# Substitutions in an antibody Fv against a Streptomyces phage integrase domain

The target is an N-terminal phage integrase SAM-like domain-containing protein from Streptomyces.

Target sequence: MRAGVDDGTYVNPKAGAIRVSELVTLWLDGQTFDNRRTYQRHEQRIRLHVVPTPLGKMRVKDVSASALRDWLRGQRELLEDSTLRLVFNNLQSAFDLAVDDELIRKNPCHLRAV

Starting Fv, numbered sequentially along each chain: VH: QVQLQQSGADLVRPGASVKLSCTASGFTSPNTYFHWVKQRPEQGLEWIGRIFLGKGVTKYAPKFQDKATLTADTSSNTAYLQLSSLTSEDTAVYYCGRGVLPISWGQGTTLTVSS VL: DIVMTQSQKLMSTSVGDRVSITCKASQIVTLLLAWYQQKPGQSPKPLIYLISARATGVPDRFTGSGSGTDFTLTINNVQSDDLADYFCLQSKNGRVTFGAGTKLELK

Predicted complex (target, then binder):
């Protein structure tokens, strides 16, 4: 479906999307971890490496393969590869939640150019 | 396209417990929330709580924390609401809803608590 | 707990009218704000998600708007089939509260 085709003069900022930062928070609330330290590490990584980034501020429905590649490129300068993989896996799981809850139709983490 | 089928109407005595069920079909992932909602005759909706199906993590409204227990069985895509120490105040229709903001609703289960 | 107040319990209208149903939150809420329609003996039906996105199959004469604490469901060109109860719902920090509902009836 094409949302109403406005030439950029008006976009309803609330039209059918939550932000990536909000989605990962909802996902984290549903997770079970072995202990509090493990939970706190996942929460911290999301809070530092997803939430404040341009990706974290995007509407979930607007996330593209290129947005994810840009995020990966930026975070690779800050994180070791193993840690970045863990954060990306959390993002992927959060977007799976969004697909299952019909907030978006496809998980952008599964697009080939990512 | 997800359909939620709730268990049938029940008539129970005060002091008893009951377990209501809500089964999803047309949906293949445990990564979703199920909500339970109470509606007394001629009254609005009251949120009881939610459960994340695949992990079993729950949140409850304070009013229902000592009344309700939410559980789930991921193999059957079924959420359960157990109500304990039933009184006439528990007579209501109980709905299940699926999704972060419920997008699918079950047909409702009528519970009557009568001596 | 966030209280959602629908100040009008009952609204009388005529076919073809424009009606606005309001919902006020006791504190700032998130984008997780929805509107549902319910007819007697039926389960709630979704109308609006995320403040303003119409659910599948909902006519464009239903619109949602608002931010912060003040939210509105607007029904343009009311039809007889729109005579029902309308509830707002918010979810913040995973805790859901409903408005008490507004009944729309025909004059």

Nothing here was measured experimentally; all structures and binding effects are computational predictions.

## Round 1: heavy V100G, light L32P and light L50K

Together, heavy V100G, light L32P and light L50K decrease the predicted affinity. In the parent sequence, heavy Val100 and light Leu32 rest against the target's Leu26, and light Leu50 covers its Gly16 and Ala17. The variant cannot be placed reliably, plausibly because so much nonpolar contact goes at once.

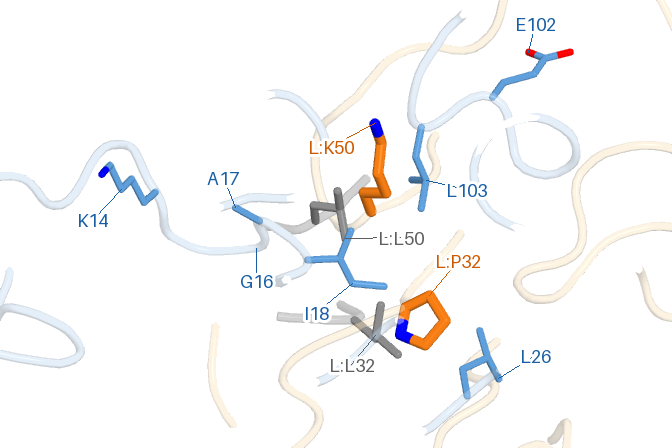
Light L50K and L32P near target Gly16, Ala17 and Leu26, with old side chains gray, new ones orange and target residues blue. These views use one predicted model apiece and draw its polar contacts as dashes; the discussion ignores those that don't recur across predictions.

## Round 2: heavy R98Q, light L50Y and light S52K

With heavy R98Q, light L50Y and light S52K, the Fv is predicted to bind far worse. Heavy Arg98 forms a salt bridge with target Asp101, which glutamine cannot reproduce. The light substitutions enlarge Leu50 and replace Ser52, a hydrogen-bond partner of the target's Ala15 backbone. No dependable pose emerges, and any of the three could be responsible.

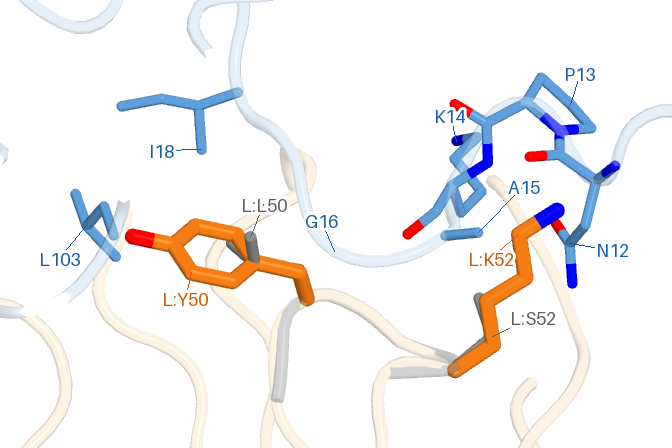
Light L50Y and S52K, overlaid on the earlier pose near target Ala15 and Gly16.

## Round 3: heavy F52N

If heavy F52N were made, binding would probably be compromised. The CDR-H2 phenylalanine lies against target Gly30, where the absence of a side chain lets a ring approach the helix closely. A small, polar asparagine likely covers that surface poorly, and the docking becomes uncertain.

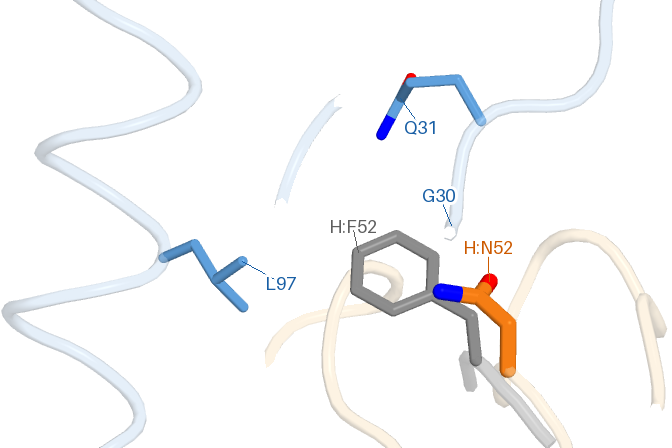
Heavy F52N beside target Gly30 and Gln31.

## Round 4: heavy G99I, light L32F and light I51F

The combination of heavy G99I, light L32F and light I51F sharply decreases predicted affinity. Heavy Gly99 grazes target Asp101, light Leu32 meets target Leu26, and light Ile51 has no persistent partner. Each substitution adds bulk, so crowding may explain why no clear pose is found.

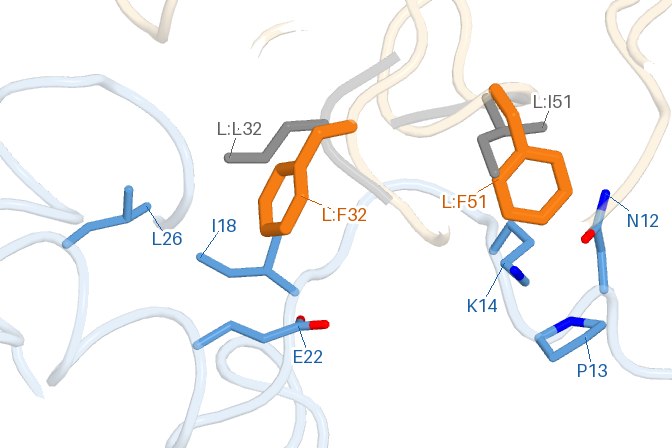
Light L32F and I51F, overlaid on the earlier pose near target Lys14, Ile18 and Leu26.

## Round 5: heavy R50D

As for heavy R50D, the Fv ends up binding much worse in the model, with no settled pose. Heavy Arg50 only brushes target Asp29, but reversing its charge puts one carboxylate near another, and repulsion is a reasonable suspicion.

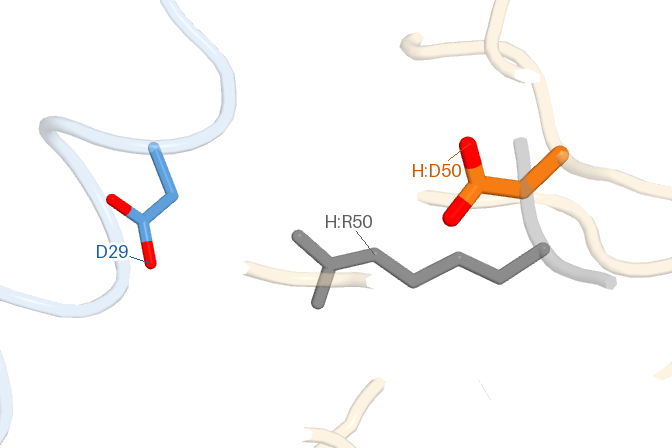
Heavy R50D near target Asp29.

## Round 6: heavy V57T, light L32R and light S52T

Heavy V57T, light L32R and light S52T would probably weaken binding. Heavy Val57 contacts target Gly30 and Thr32, and threonine makes that spot more polar. Arginine at light 32 brings a charge toward target Leu26, while light Thr52 keeps the hydroxyl with which serine bonds to target Ala15. The complex is too uncertain to separate these effects.

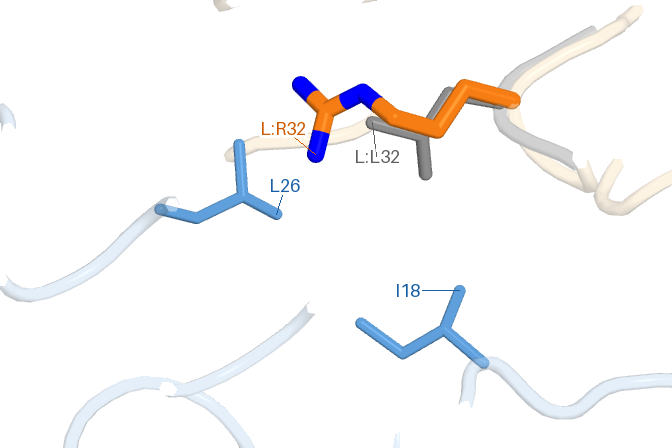
Light L32R, overlaid on the earlier pose near target Ile18 and Leu26.

## Round 7: heavy T32G

Heavy T32G lowers the predicted affinity. This CDR-H1 threonine hydrogen-bonds to target Asp101. Glycine removes the hydroxyl and may loosen the loop, either of which could account for the poorly defined pose.

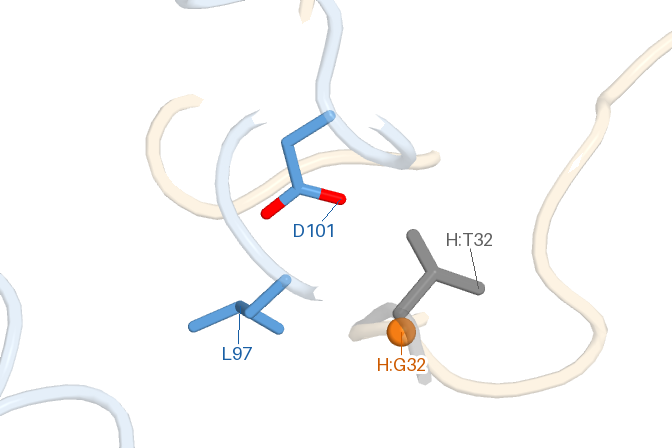
Heavy T32G, overlaid on the earlier pose near target Leu97 and Asp101.

## Round 8: heavy G99D

With heavy G99D, the Fv is expected to bind far worse, and no trustworthy pose remains. Heavy Gly99 sits just within reach of target Asp101, so aspartate could clash in both charge and size. CDR-H3 may also need glycine's backbone freedom here.

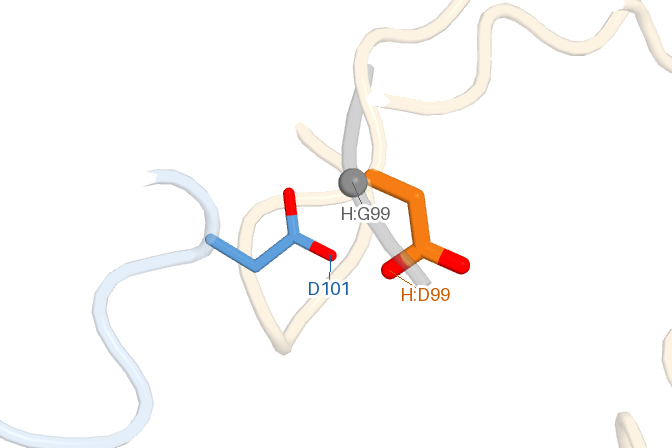
Heavy G99D, overlaid on the earlier pose beside target Asp101.

## Round 9: light I51Y

If light I51Y were made, binding would probably be severely compromised. Light Ile51 makes no lasting target contact and the variant has no reliable pose, so contacts do not explain this. Perhaps the ring disturbs CDR-L2.

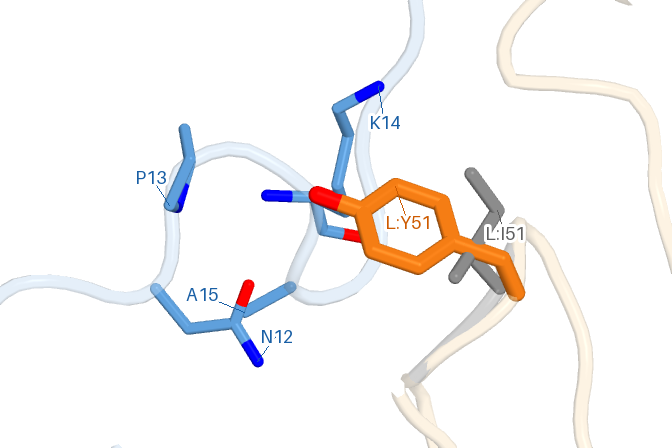
Light I51Y, overlaid on the earlier pose near target Asn12, Pro13, Lys14 and Ala15.

## Round 10: heavy V100F

Heavy V100F increases the predicted affinity. Valine at this CDR-H3 position lies against target Leu26 and Asp101. Phenylalanine keeps Leu26 and the backbone hydrogen bond to Asp101, and also reaches Trp27 and Leu97, apparently filling a hydrophobic patch between helices.

The pose shifts: heavy Ser29 trades its hydrogen bond to target Asp100 for one to Asp96, and heavy Asn31 meets target Ser93. Hydrogen bonds from heavy Thr32 to target Asp101 and heavy Tyr33 to the target's Leu26 backbone are lost. This variant becomes the parent sequence.

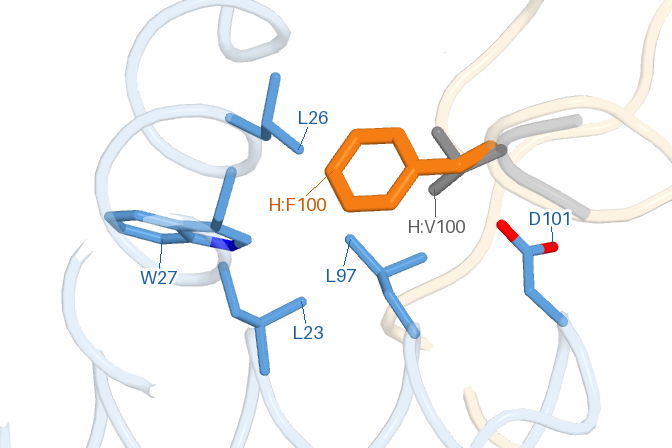
Heavy V100F among target Leu26, Trp27, Leu97 and Asp101, with the old binder overlaid on the new pose.

## Round 11: heavy N31Y

As for heavy N31Y, modelled binding ends up much weaker, without a credible pose. Heavy Asn31 now nestles against target Ser93 and Asp96 and hydrogen-bonds to the latter. A rigid tyrosine ring may be unable to fit there while preserving that bond.

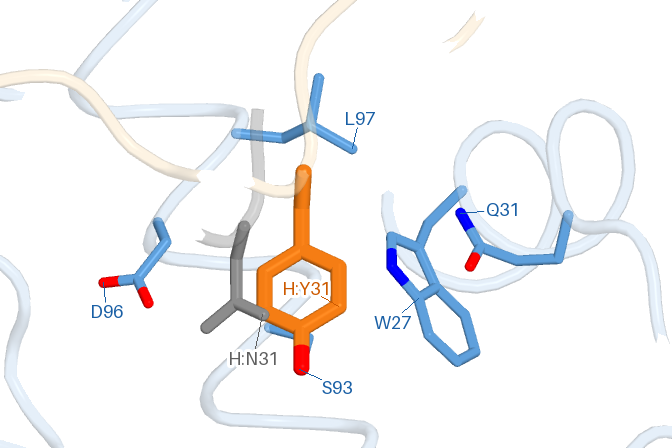
Heavy N31Y near target Ser93, Asp96 and Leu97.

## Round 12: heavy N31K, heavy G54A and light L32N

Heavy N31K, heavy G54A and light L32N would probably improve binding. Heavy Lys31 turns the hydrogen bond with target Asp96 into a salt bridge. Heavy Ala54, like the glycine, stays clear of the target, and light Asn32 only skims target Leu26 and Asp29, giving up leucine's closer contact.

The pose moves again: heavy Arg98 gains a salt bridge to target Glu102 and a hydrogen bond to the Asp100 backbone, while heavy Phe27 leaves target Asp100. Lysine is the tempting explanation, but it is not tested alone. All three substitutions enter the parent sequence.

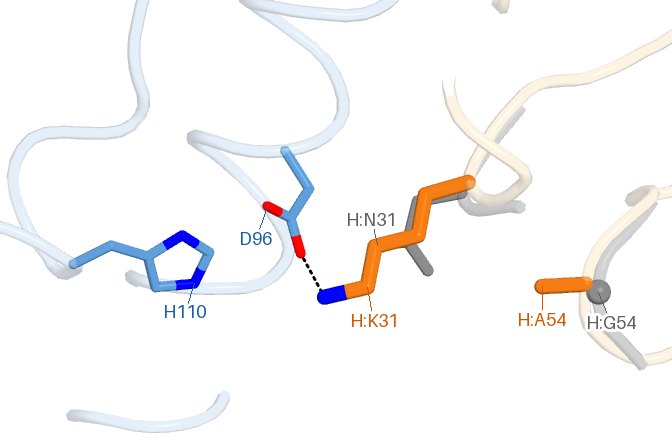
Heavy N31K and G54A with target Asp96 and His110, the old binder overlaid on the new pose.

## Round 13: heavy R50Q

Heavy R50Q decreases the computed affinity. Heavy Arg50 now hydrogen-bonds to the target's Gly30 backbone, which the shorter glutamine hardly reaches. The Fv shifts, and heavy Arg98 loses its bonds to target Glu102 and the Asp100 backbone, despite new hydrogen bonds from heavy Tyr33. Taken with R50D, this suggests that both length and positive charge matter here.

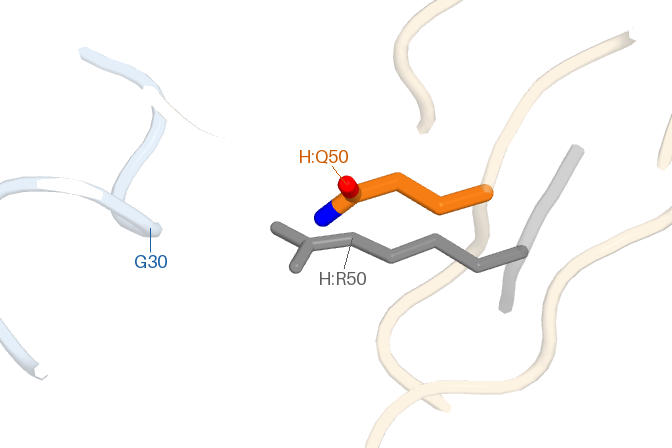
Heavy R50Q beside target Gly30.

## Round 14: heavy G99P, heavy F100T and light T30N

With heavy G99P, heavy F100T and light T30N, the Fv is predicted to bind far worse and has no well-defined pose. Threonine removes the ring lying against target Leu26, Gly30 and Leu97, and proline constrains the adjacent backbone near target Asp100 and Asp101. Light Thr30 has no regular contact here, so suspicion falls mainly on CDR-H3.

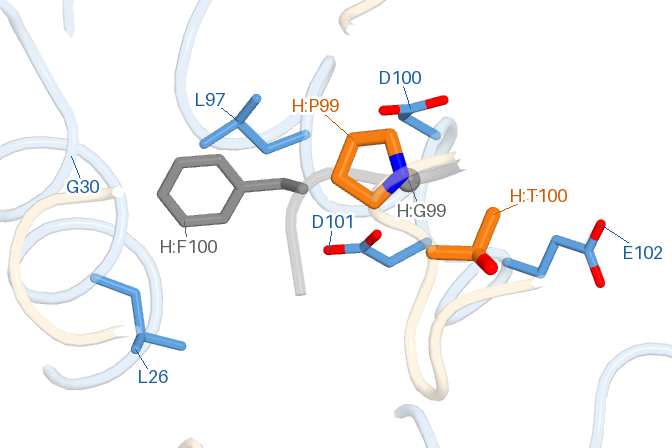
Heavy F100T and G99P, overlaid on the earlier pose near target Leu26, Leu97 and Asp101.

## Round 15: heavy R98S

If heavy R98S were made, binding would probably suffer greatly. Heavy Arg98 bridges target Asp100 and Glu102 and hydrogen-bonds to the Asp100 backbone. Serine has neither the charge nor the reach, and the loss of a convincing pose suggests that this arginine is an anchor.

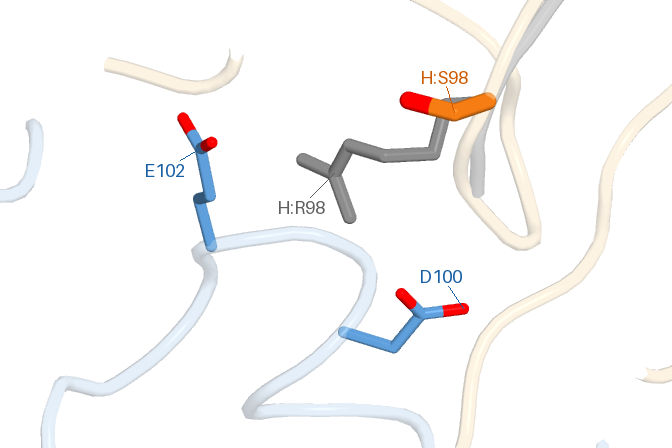
Heavy R98S, overlaid on the earlier pose near target Asp100 and Glu102.

## Round 16: heavy R98Y, heavy F100W and light L31I

Heavy R98Y, heavy F100W and light L31I together cut predicted affinity steeply, leaving the docking unresolved. Tryptophan enlarges the ring in the hydrophobic patch, and isoleucine reshapes light Leu31's contact with target Glu22 and Leu26. Losing heavy Arg98's salt bridges could suffice, so this says little about tryptophan itself.

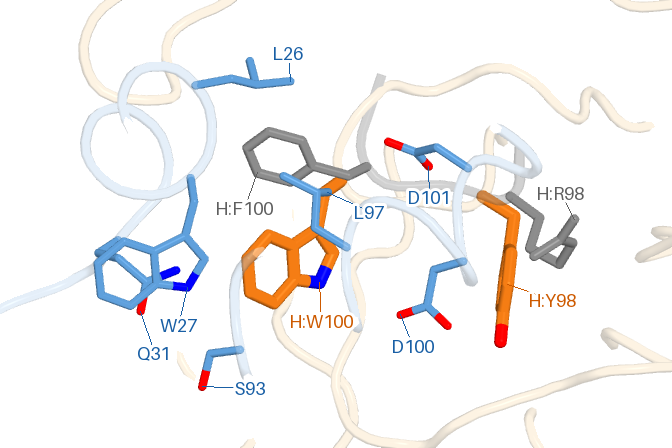
Heavy F100W and R98Y near target Trp27, Leu97, Asp100 and Asp101.

## Round 17: heavy F27Y, K31E and K59N

As for heavy F27Y, K31E and K59N, expected binding ends up far worse. Heavy Glu31 loses lysine's salt bridge with target Asp96 and likely repels it. Heavy Tyr27 drops a faint contact with target Arg105, while heavy Asn59 retains only a glancing one with target Thr32. Heavy Arg98 also loses target Glu102. Charge reversal is the likeliest culprit, though it is not isolated.

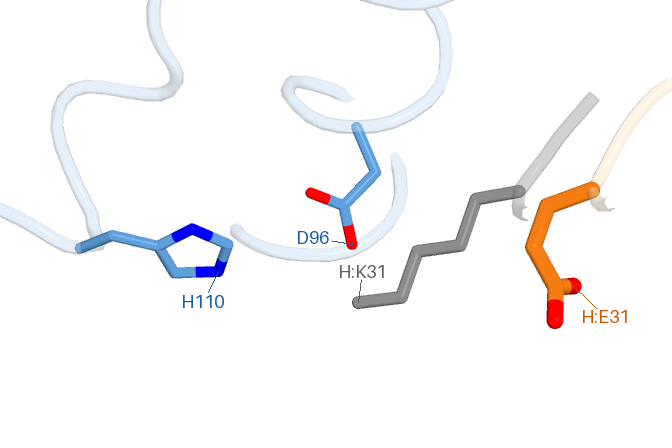
Heavy K31E near target Asp96 and His110.

## Round 18: light I51T

Light I51T would probably improve binding. Neither residue holds a contact with the target, so the effect appears indirect; given the tyrosine result, a compact side chain may suit CDR-L2. Elsewhere, heavy Phe100 regains target Trp27 and light Thr30 settles against target Leu26 and Asp29, while the backbones of heavy Tyr33 and Phe100 lose hydrogen bonds to target Asp100. The substitution is kept.

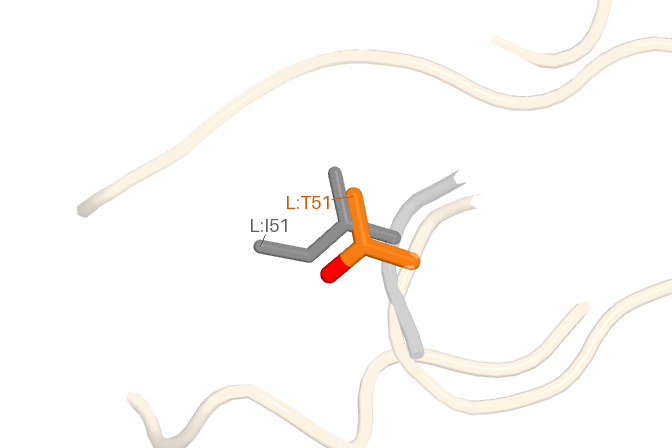
Light I51T, with no target residue close enough to be drawn.

## The final design and what the target wants

The best design carries heavy N31K, G54A and V100F with light L32N and I51T. It is predicted to bind far better than the starting Fv, with a confidently modelled interface.

Final sequence: VH: QVQLQQSGADLVRPGASVKLSCTASGFTSPKTYFHWVKQRPEQGLEWIGRIFLAKGVTKYAPKFQDKATLTADTSSNTAYLQLSSLTSEDTAVYYCGRGFLPISWGQGTTLTVSS VL: DIVMTQSQKLMSTSVGDRVSITCKASQIVTLNLAWYQQKPGQSPKPLIYLTSARATGVPDRFTGSGSGTDFTLTINNVQSDDLADYFCLQSKNGRVTFGAGTKLELK

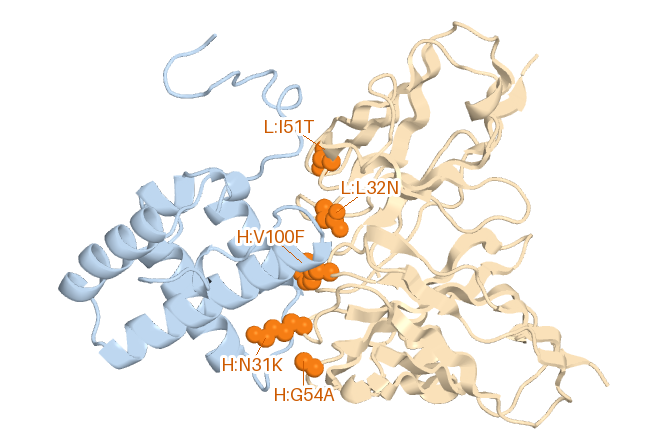
The final complex, with the target pale blue, the Fv pale orange and substituted side chains as orange spheres.

The predictions favor a hydrophobic center flanked by positive charge. Phenylalanine at heavy 100 covers target Leu26, Trp27, Gly30 and Leu97. Arginine at heavy 98 pairs with target Asp100 and Glu102, lysine at heavy 31 pairs with target Asp96, and arginine at heavy 50 reaches the target's Gly30 backbone. Heavy Thr32 offers a hydroxyl to target Asp100, while the CDR-H3 backbone hydrogen-bonds to target Asp101.

The light chain completes the rim, with Thr30 against target Leu26 and Asp29, Leu31 against target Glu22, and Leu50 against target Ile18 and Leu103. Away from direct contact, the models prefer threonine at light 51.

They argue for retaining heavy Gly99 and Phe52, and against replacing either arginine, placing acidic side chains near the target's carboxylates, or putting tyrosine at heavy 31 or light 51.